# Designing a minibinder against a flavodoxin domain, one substitution at a time

A phenylalanine in a loop is the most distinctive feature of this target site: a flat, greasy ring with charged residues close by. The target is a flavodoxin domain-containing protein from Spirochaetaceae, and the sequence shown may be one domain of it. The binder is a minibinder of 63 residues. Every structure and every effect described here is computed by a model, and none has been measured, so whether any of these designs binds is unknown.

Target sequence: MRVAVVFFAGAKRNKVRDLAQGVADSLERQGHAVTLIDGDQSRNTKLTVYDYLVLGTSVTSPFRGRIDSRIGEFLSQAGNLLGKKSFAFVVNAPFGAQRGLSRLMDFMEREGLFLRFSEILRSREEADQVVRRLKIDR

Starting binder sequence: MTLLEAFQLILSKTKDPLGKKVIKELIKMVKKGESDASIQYYFYSNGDVLTDEAAEIYQKARQ

The phenylalanine is the target's Phe114, in a loop with Leu113, Leu115 and Arg116. Beside it lie a helix carrying Gln98, Leu101, Ser102, Met105, Asp106 and Glu109, and a strand with Phe117, Ser118, Glu119 and Ile120. The binder meets this surface mainly with its third and fourth helices. In the starting model, binder residues Ala55, Glu56 and Asp52 touch Phe114, and Asp52 also forms salt bridges with the target's Lys85 and Arg116. Each trial below changes the working design, meaning the best design so far.

Trial 1. The substitution is Tyr44Gln, on the binder's third helix. Tyr44 lies against the target's Met105, Leu115 and Arg116, hydrogen-bonds to Glu109, and pairs backbone to backbone with Ser118. The change is predicted to be strongly deleterious, and Tyr44 stays. The model gives no dependable placement for Gln44, so its contacts cannot be read. A likely reason is the loss of the aromatic ring, since glutamine is polar and offers less greasy surface to Met105 and Leu115.

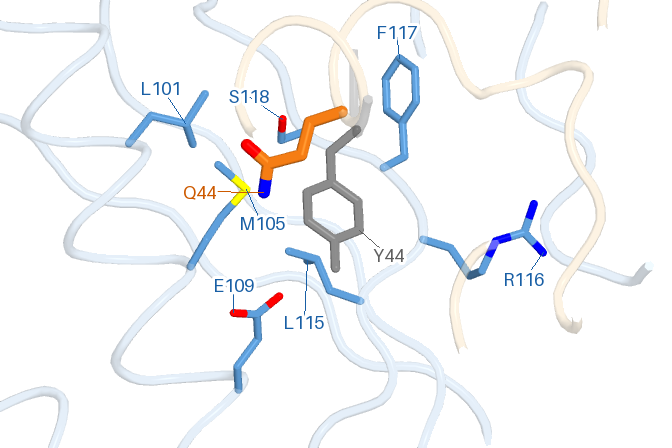
The binder's Tyr44Gln substitution, with the old side chain in gray, the new one in orange and target residues including Met105, Glu109, Leu115 and Arg116 in blue; the variant is laid onto the earlier design's pose. Throughout, dashed lines are the polar contacts of just the one model drawn; the description keeps to bonds found in a majority of the models.

Trial 2. Two substitutions are made together, Thr51Asp + Ala55Arg. Thr51, in the loop before the fourth helix, has only a marginal contact with the target's Arg116, while Ala55, on that helix, rests against Phe114. The pair comes out behind in the prediction, by a plain margin, and neither change is kept. No reliable position is modelled for either new residue. Arginine is far larger than alanine and charged, which may suit the space beside Phe114 poorly, but the pair does not show which change does the harm.

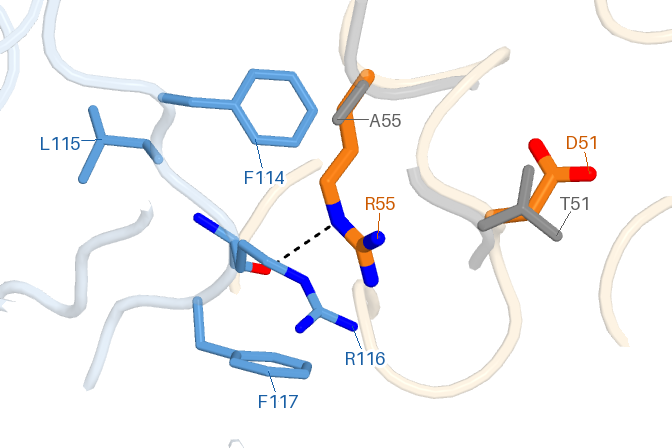
The binder's Thr51Asp + Ala55Arg substitutions, near the target's Phe114, Leu115, Arg116 and Phe117.

Trial 3. The substitutions are Gln40Thr + Tyr44Glu, both on the third helix. Gln40 hydrogen-bonds to the target's Ser102 and Asp106 and touches Ser102 and Met105; Tyr44 has the contacts described in trial 1. Together they are computed to be highly unfavorable, so the working design is unchanged. The model does not settle on a pose for either side chain. Glu44 would bring a negative charge near the target's Glu109 and remove the ring, a plausible cause, though the shorter Thr40 may contribute too.

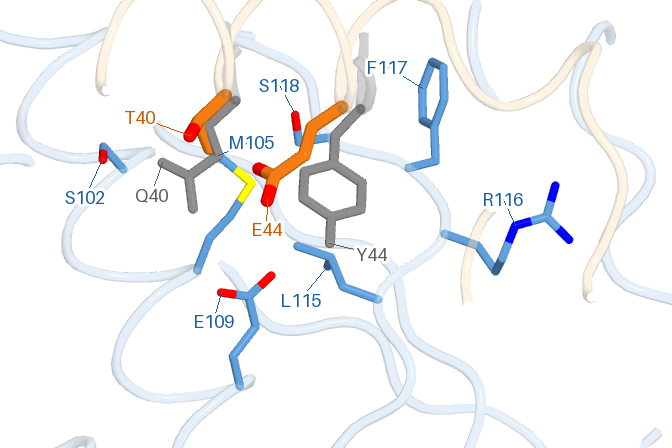
The binder's Gln40Thr + Tyr44Glu substitutions, laid onto the earlier design's pose, with the target's Ser102, Met105, Glu109, Leu115 and Arg116 among the residues drawn.

Trial 4. Gly47Arg replaces the smallest residue there is with one of the largest. Gly47, at the end of the third helix region, has no side chain to offer; its backbone hydrogen-bonds to the target's Arg116. The prediction puts the variant far behind, and Gly47 is retained. Where Arg47 would sit is not modelled with confidence. The added bulk, and a positive charge close to Arg116, probably disturb this close backbone contact.

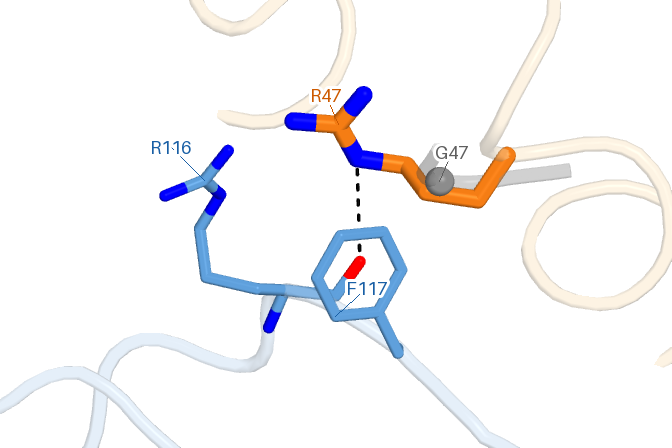
The binder's Gly47Arg substitution, with the target's Arg116 and Phe117.

Trial 5. Arg62Asn is on the fourth helix. Arg62 forms salt bridges with two acidic target residues, Asp106 and Glu109. Its replacement is predicted to be severely deleterious, and the arginine remains. Asn62 has no trustworthy modelled contacts. The inference is simple: asparagine carries no charge, so it cannot replace either salt bridge.

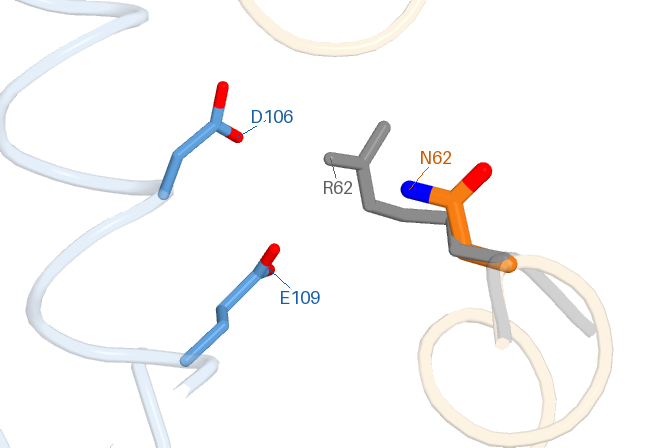
The binder's Arg62Asn substitution, laid onto the earlier design's pose, with the target's Asp106 and Glu109.

Trial 6. Gln8Glu + Leu18Lys changes the first and second helices. Neither Gln8 nor Leu18 has a steady contact with the target. Even so, the pair is computed to be strongly unfavorable, and both original residues stay. The new side chains have no confidently modelled position. Contacts at the interface do not explain this result. An effect on the binder's own fold is possible, but nothing here tests it or separates the two changes.

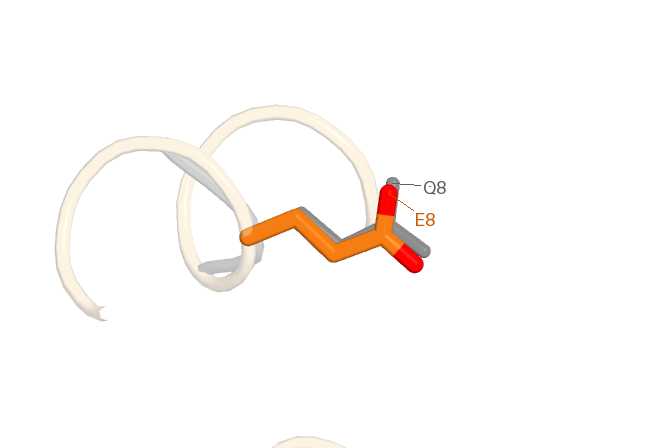
The binder's Gln8Glu substitution, laid onto the earlier design's pose, with no target residue near enough to be drawn.

Trial 7. Ala55Ser adds a single hydroxyl group to the residue that rests against the target's Phe114. Small as it is, the change comes out far behind in the prediction, and Ala55 is kept. Ser55 gets no clear placement in the model. Serine is nearly as small as alanine, so bulk is an unlikely cause; a polar group beside a greasy ring is a better guess, though the size of the effect remains surprising.

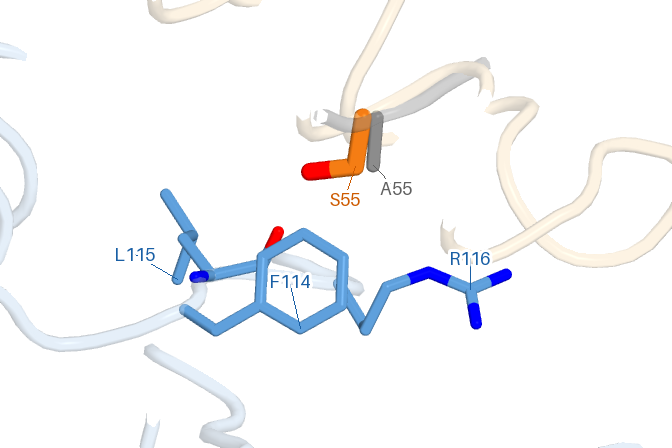
The binder's Ala55Ser substitution, laid onto the earlier design's pose, with the target's Phe114, Leu115 and Arg116.

Trial 8. Tyr41Thr exchanges a large aromatic residue on the third helix for a small one. Tyr41 lies against the target's Gln98, Leu101 and Ile120. The substitution is predicted to be beneficial, and Thr41 is carried forward. Thr41 hydrogen-bonds to Gln98 and touches Gln98, Leu101 and Met105, giving up Ile120. Nearby, the binder's Tyr44 gains contact with Phe117 and Ser118. The smaller side chain may let this part of the interface settle more closely while still offering a polar group to Gln98.

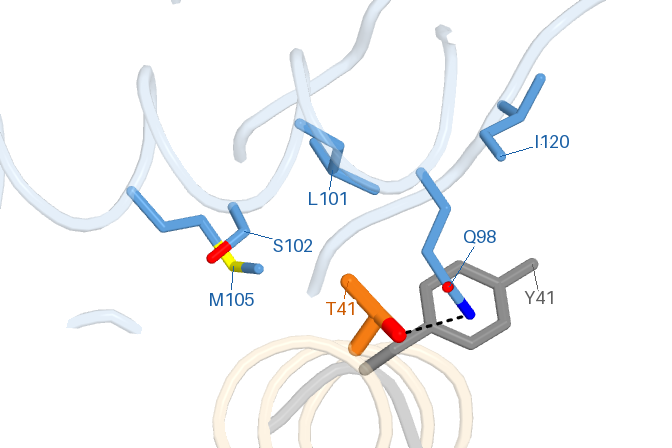
The binder's Tyr41Thr substitution, with the target's Gln98, Leu101, Ser102, Met105 and Ile120.

Trial 9. The substitutions are Tyr44Phe + Asp52Trp. Tyr44 now touches Met105, Leu115, Arg116, Phe117 and Ser118, and keeps its hydrogen bond to Glu109 and its backbone pairing with Ser118. Asp52, on the fourth helix, forms salt bridges with the target's Lys85 and Arg116 and touches Phe114. The double change is computed to be very unfavorable, so neither part is adopted. The model is unsure of both new side chains. Trp52 has no negative charge for Lys85 and Arg116, and Phe44 lacks the hydroxyl; either loss could matter, and the trial cannot divide the blame.

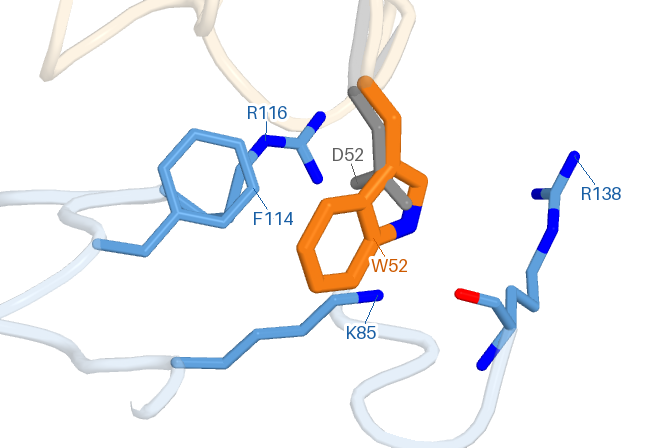
The binder's Asp52Trp substitution, laid onto the earlier design's pose, with the target's Lys85, Phe114, Arg116 and Arg138.

Trial 10. Ala55Asp returns to the small residue lying against the target's Phe114, this time introducing a negative charge. It is predicted to be strongly deleterious, and alanine holds its place. No firm contacts can be assigned to Asp55. As with serine, the likely problem is polarity next to the phenylalanine ring, here with a full charge.

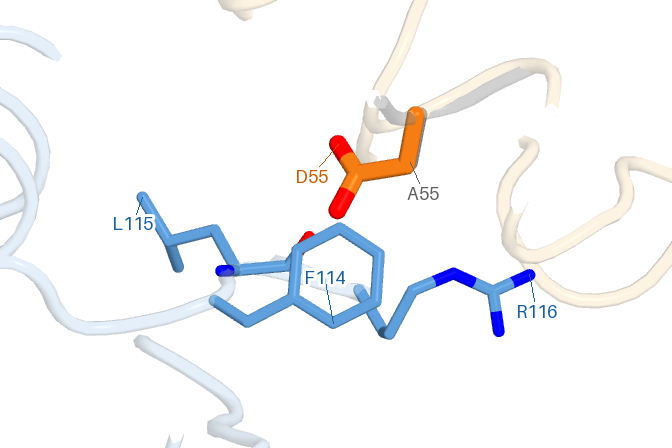
The binder's Ala55Asp substitution, laid onto the earlier design's pose, with the target's Phe114, Leu115 and Arg116.

Trial 11. Gln40Arg puts a long, positively charged side chain on the third helix. Gln40 hydrogen-bonds to the target's Ser102 and Asp106 and touches Ser102 and Met105. The variant comes out ahead in the prediction, and Arg40 joins Thr41 in the working design. Arg40 forms salt bridges with Asp106 and Glu109, hydrogen-bonds to both the side chain and the backbone of Ser102, and touches Met105. There are costs: Thr41 loses its hydrogen bond to Gln98 and its contact with Leu101, and Tyr44 loses its hydrogen bond to Glu109. Pairing opposite charges probably outweighs them.

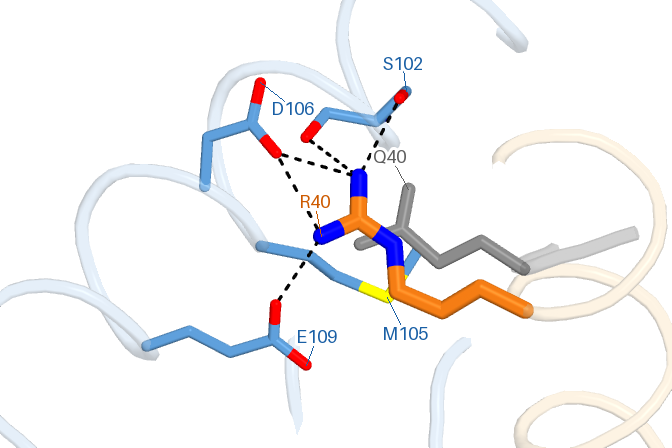
The binder's Gln40Arg substitution, with the target's Ser102, Met105, Asp106 and Glu109.

Trial 12. Tyr44Arg tests a positive charge at a position where tyrosine touches the target's Met105, Leu115, Arg116 and Phe117 and pairs through its backbone with Ser118. The prediction places it far behind, and Tyr44 remains. This time the new contacts are clear: Arg44 forms a salt bridge with Glu109, hydrogen-bonds to the backbone of Leu115, touches Met105 and Leu115, and keeps the backbone pairing. What disappears is contact with Arg116 and Phe117. The new polar bonds apparently do not make up for the lost aromatic ring.

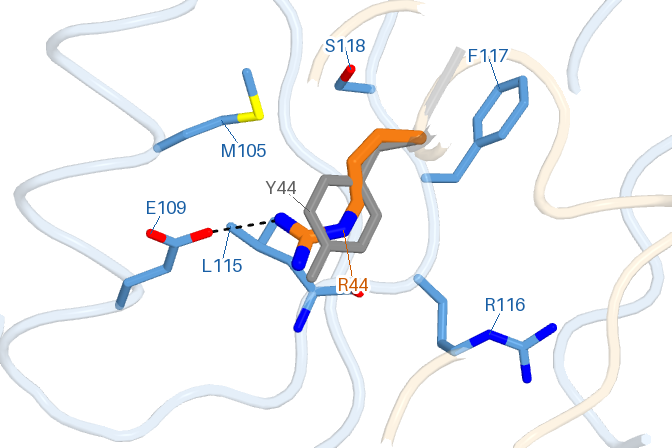
The binder's Tyr44Arg substitution, with the target's Met105, Glu109, Leu115, Arg116, Phe117 and Ser118.

Trial 13. Leu18Glu is on the second helix, where Leu18 has no steady contact with the target. The change is predicted to be neutral, and the working design keeps its leucine. Glu18 does not reach the target either. The one difference at the interface is that Thr41 loses its contact with Gln98. With position 18 away from the target, a small effect is unsurprising.

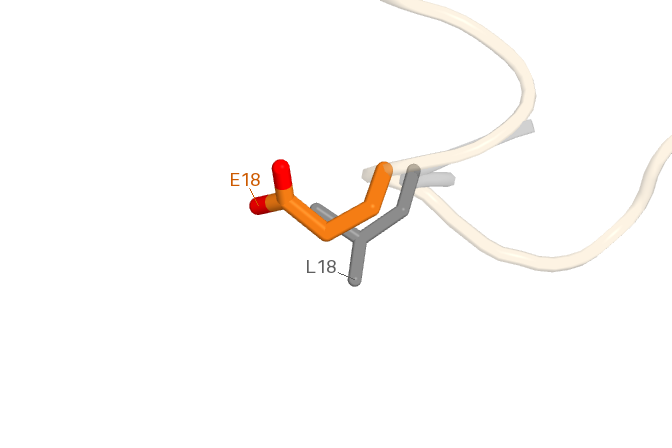
The binder's Leu18Glu substitution, with no target residue near enough to be drawn.

Trial 14. Asp52Leu + Gln59Ile replaces two polar residues on the fourth helix with greasy ones. Asp52 holds the salt bridges to the target's Lys85 and Arg116 and touches Phe114; the side chain of Gln59 hydrogen-bonds to the backbone of Leu113. Together the substitutions are computed to be heavily unfavorable, and both are dropped. Neither new residue is placed with confidence. Leucine and isoleucine cannot form the salt bridges or the hydrogen bond, which fits the result without showing which loss counts more.

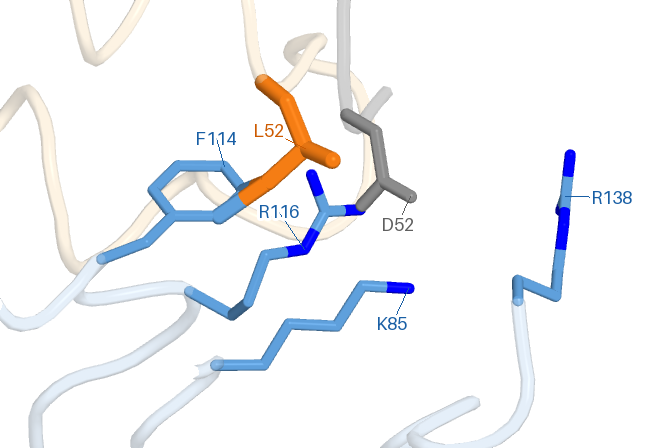
The binder's Asp52Leu substitution, with the target's Lys85, Phe114, Arg116 and Arg138.

Trial 15. Leu3Ala + Thr41His pairs a change on the first helix with one on the third. Leu3 has no steady contact with the target, and Thr41 touches only Gln98. The combination is predicted to be beneficial, and both substitutions are carried forward. Ala3 still does not meet the target. His41 hydrogen-bonds to Gln98 and Glu119 and touches Gln98, Leu101 and Ile120. Elsewhere, Ala37 gains contact with Gln98, Tyr44 with Ser118, and the backbone of Ser45 hydrogen-bonds to Arg133, while Arg62 loses its salt bridge with Glu109. Histidine's polar ring plausibly helps, but the contribution of Ala3 is not isolated.

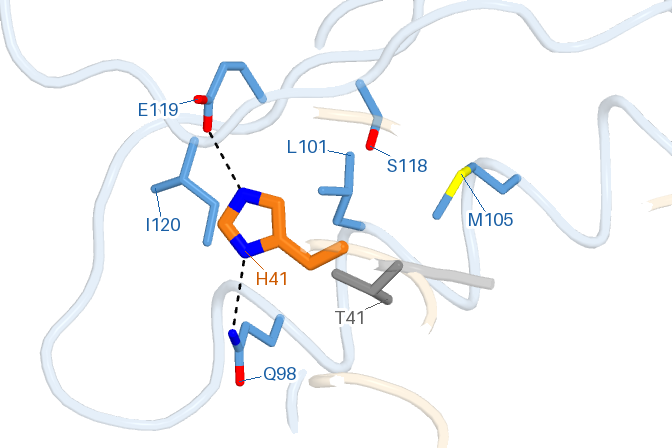
The binder's Thr41His substitution, with the target's Gln98, Leu101, Met105, Ser118, Glu119 and Ile120.

Trial 16. Gln59Arg is on the fourth helix. Gln59 touches the target's Glu109 and Phe114, and its side chain hydrogen-bonds to the backbone of Leu113 and Leu115. The exchange comes out level in the prediction, so Gln59 stays. Arg59 makes only slight contact with Glu109 and Phe114, and the hydrogen bonds are gone. The contacts alone would suggest a loss; perhaps a positive charge near Glu109 offsets it.

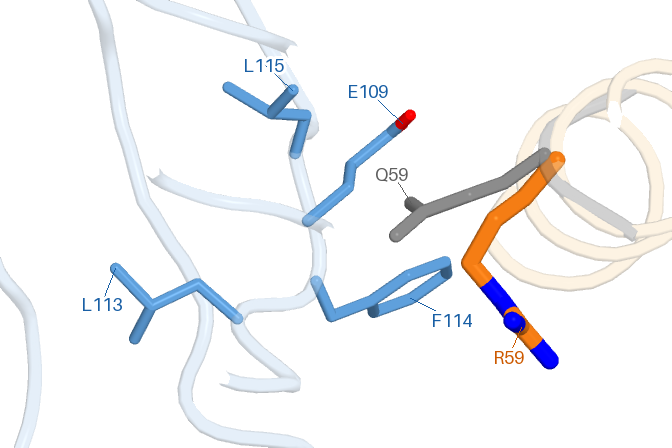
The binder's Gln59Arg substitution, with the target's Glu109, Leu113, Phe114 and Leu115.

Trial 17. The substitutions are His41Val + Arg62Trp. His41 hydrogen-bonds to Gln98 and Glu119 and touches Gln98, Leu101 and Ile120; Arg62 now has only light contact with Asp106 and Glu109. The pair is computed to be unfavorable, by a plain margin, and is not adopted. Val41 touches Gln98 and Leu101 only, and Trp62 hydrogen-bonds to Asp106. The side chain of Ser45 gains a hydrogen bond to the backbone of Ser118, while Ala37 loses Gln98. Valine's side chain cannot hydrogen-bond, a likely part of the cost, but the share due to Trp62 is unknown.

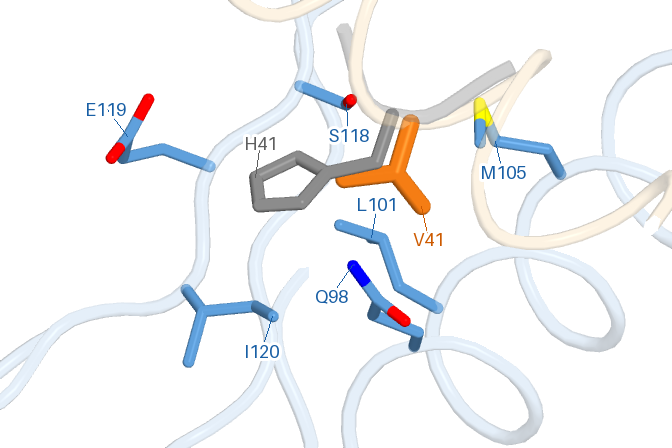
The binder's His41Val substitution, with the target's Gln98, Leu101, Met105, Ser118, Glu119 and Ile120.

The best design overall is the one from trial 15. It differs from the start by Leu3Ala, Gln40Arg and Tyr41His, and is predicted to be far better than the starting design.

Final binder sequence: MTALEAFQLILSKTKDPLGKKVIKELIKMVKKGESDASIRHYFYSNGDVLTDEAAEIYQKARQ

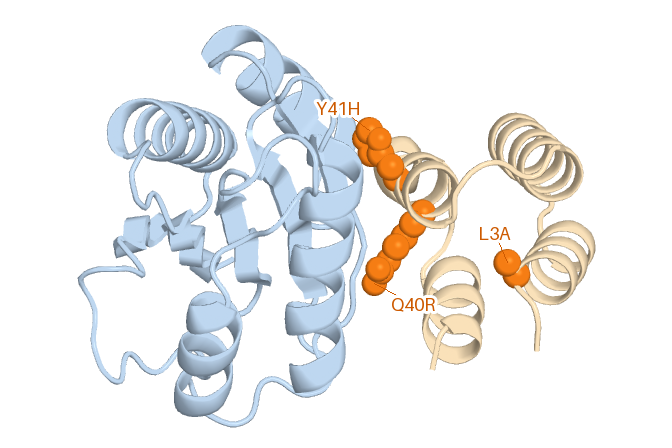
The whole final complex, with the target in pale blue, the binder in pale orange, and the side chains that differ from the start as orange spheres.

What does this target want from a binder? The predictions favor an aromatic residue at binder position 44, lying across Met105, Leu115, Arg116 and Phe117. Glutamine and arginine each fall far behind there on their own, and glutamate does so alongside another change. Arginine's well-modelled salt bridge shows that a new charge pair is not enough. Phenylalanine was tried only together with a change at 52, so the value of tyrosine's hydroxyl remains open.

Beside Phe114, they favor a small, nonpolar residue at position 55. Serine and aspartate are each predicted to be much worse, and arginine also does poorly in a pair. Position 47 favors glycine over arginine, the only alternative tried.

The acidic patch of Asp106 and Glu109 favors positive charge. Arginine at 40 is predicted to improve on glutamine, and arginine at 62 was far better than asparagine when 40 was still glutamine. Once Arg40 is present, Arg62 makes weaker contact, and its importance there is less certain. Across the site, Lys85 and Arg116 appear to favor an acid at 52, although both replacements, tryptophan and leucine, came with a second change.

At 41, the predictions favor a side chain that can hydrogen-bond to Gln98 without tyrosine's bulk: threonine improves on tyrosine, and histidine, arriving with Leu3Ala, improves further. Position 59 tolerates glutamine or arginine. The main things to avoid are polar groups against Phe114, loss of the ring at 44, and bulk at 47. Residues that never touch the target also deserve care, since Gln8Glu + Leu18Lys is predicted to be costly for reasons the interface does not reveal.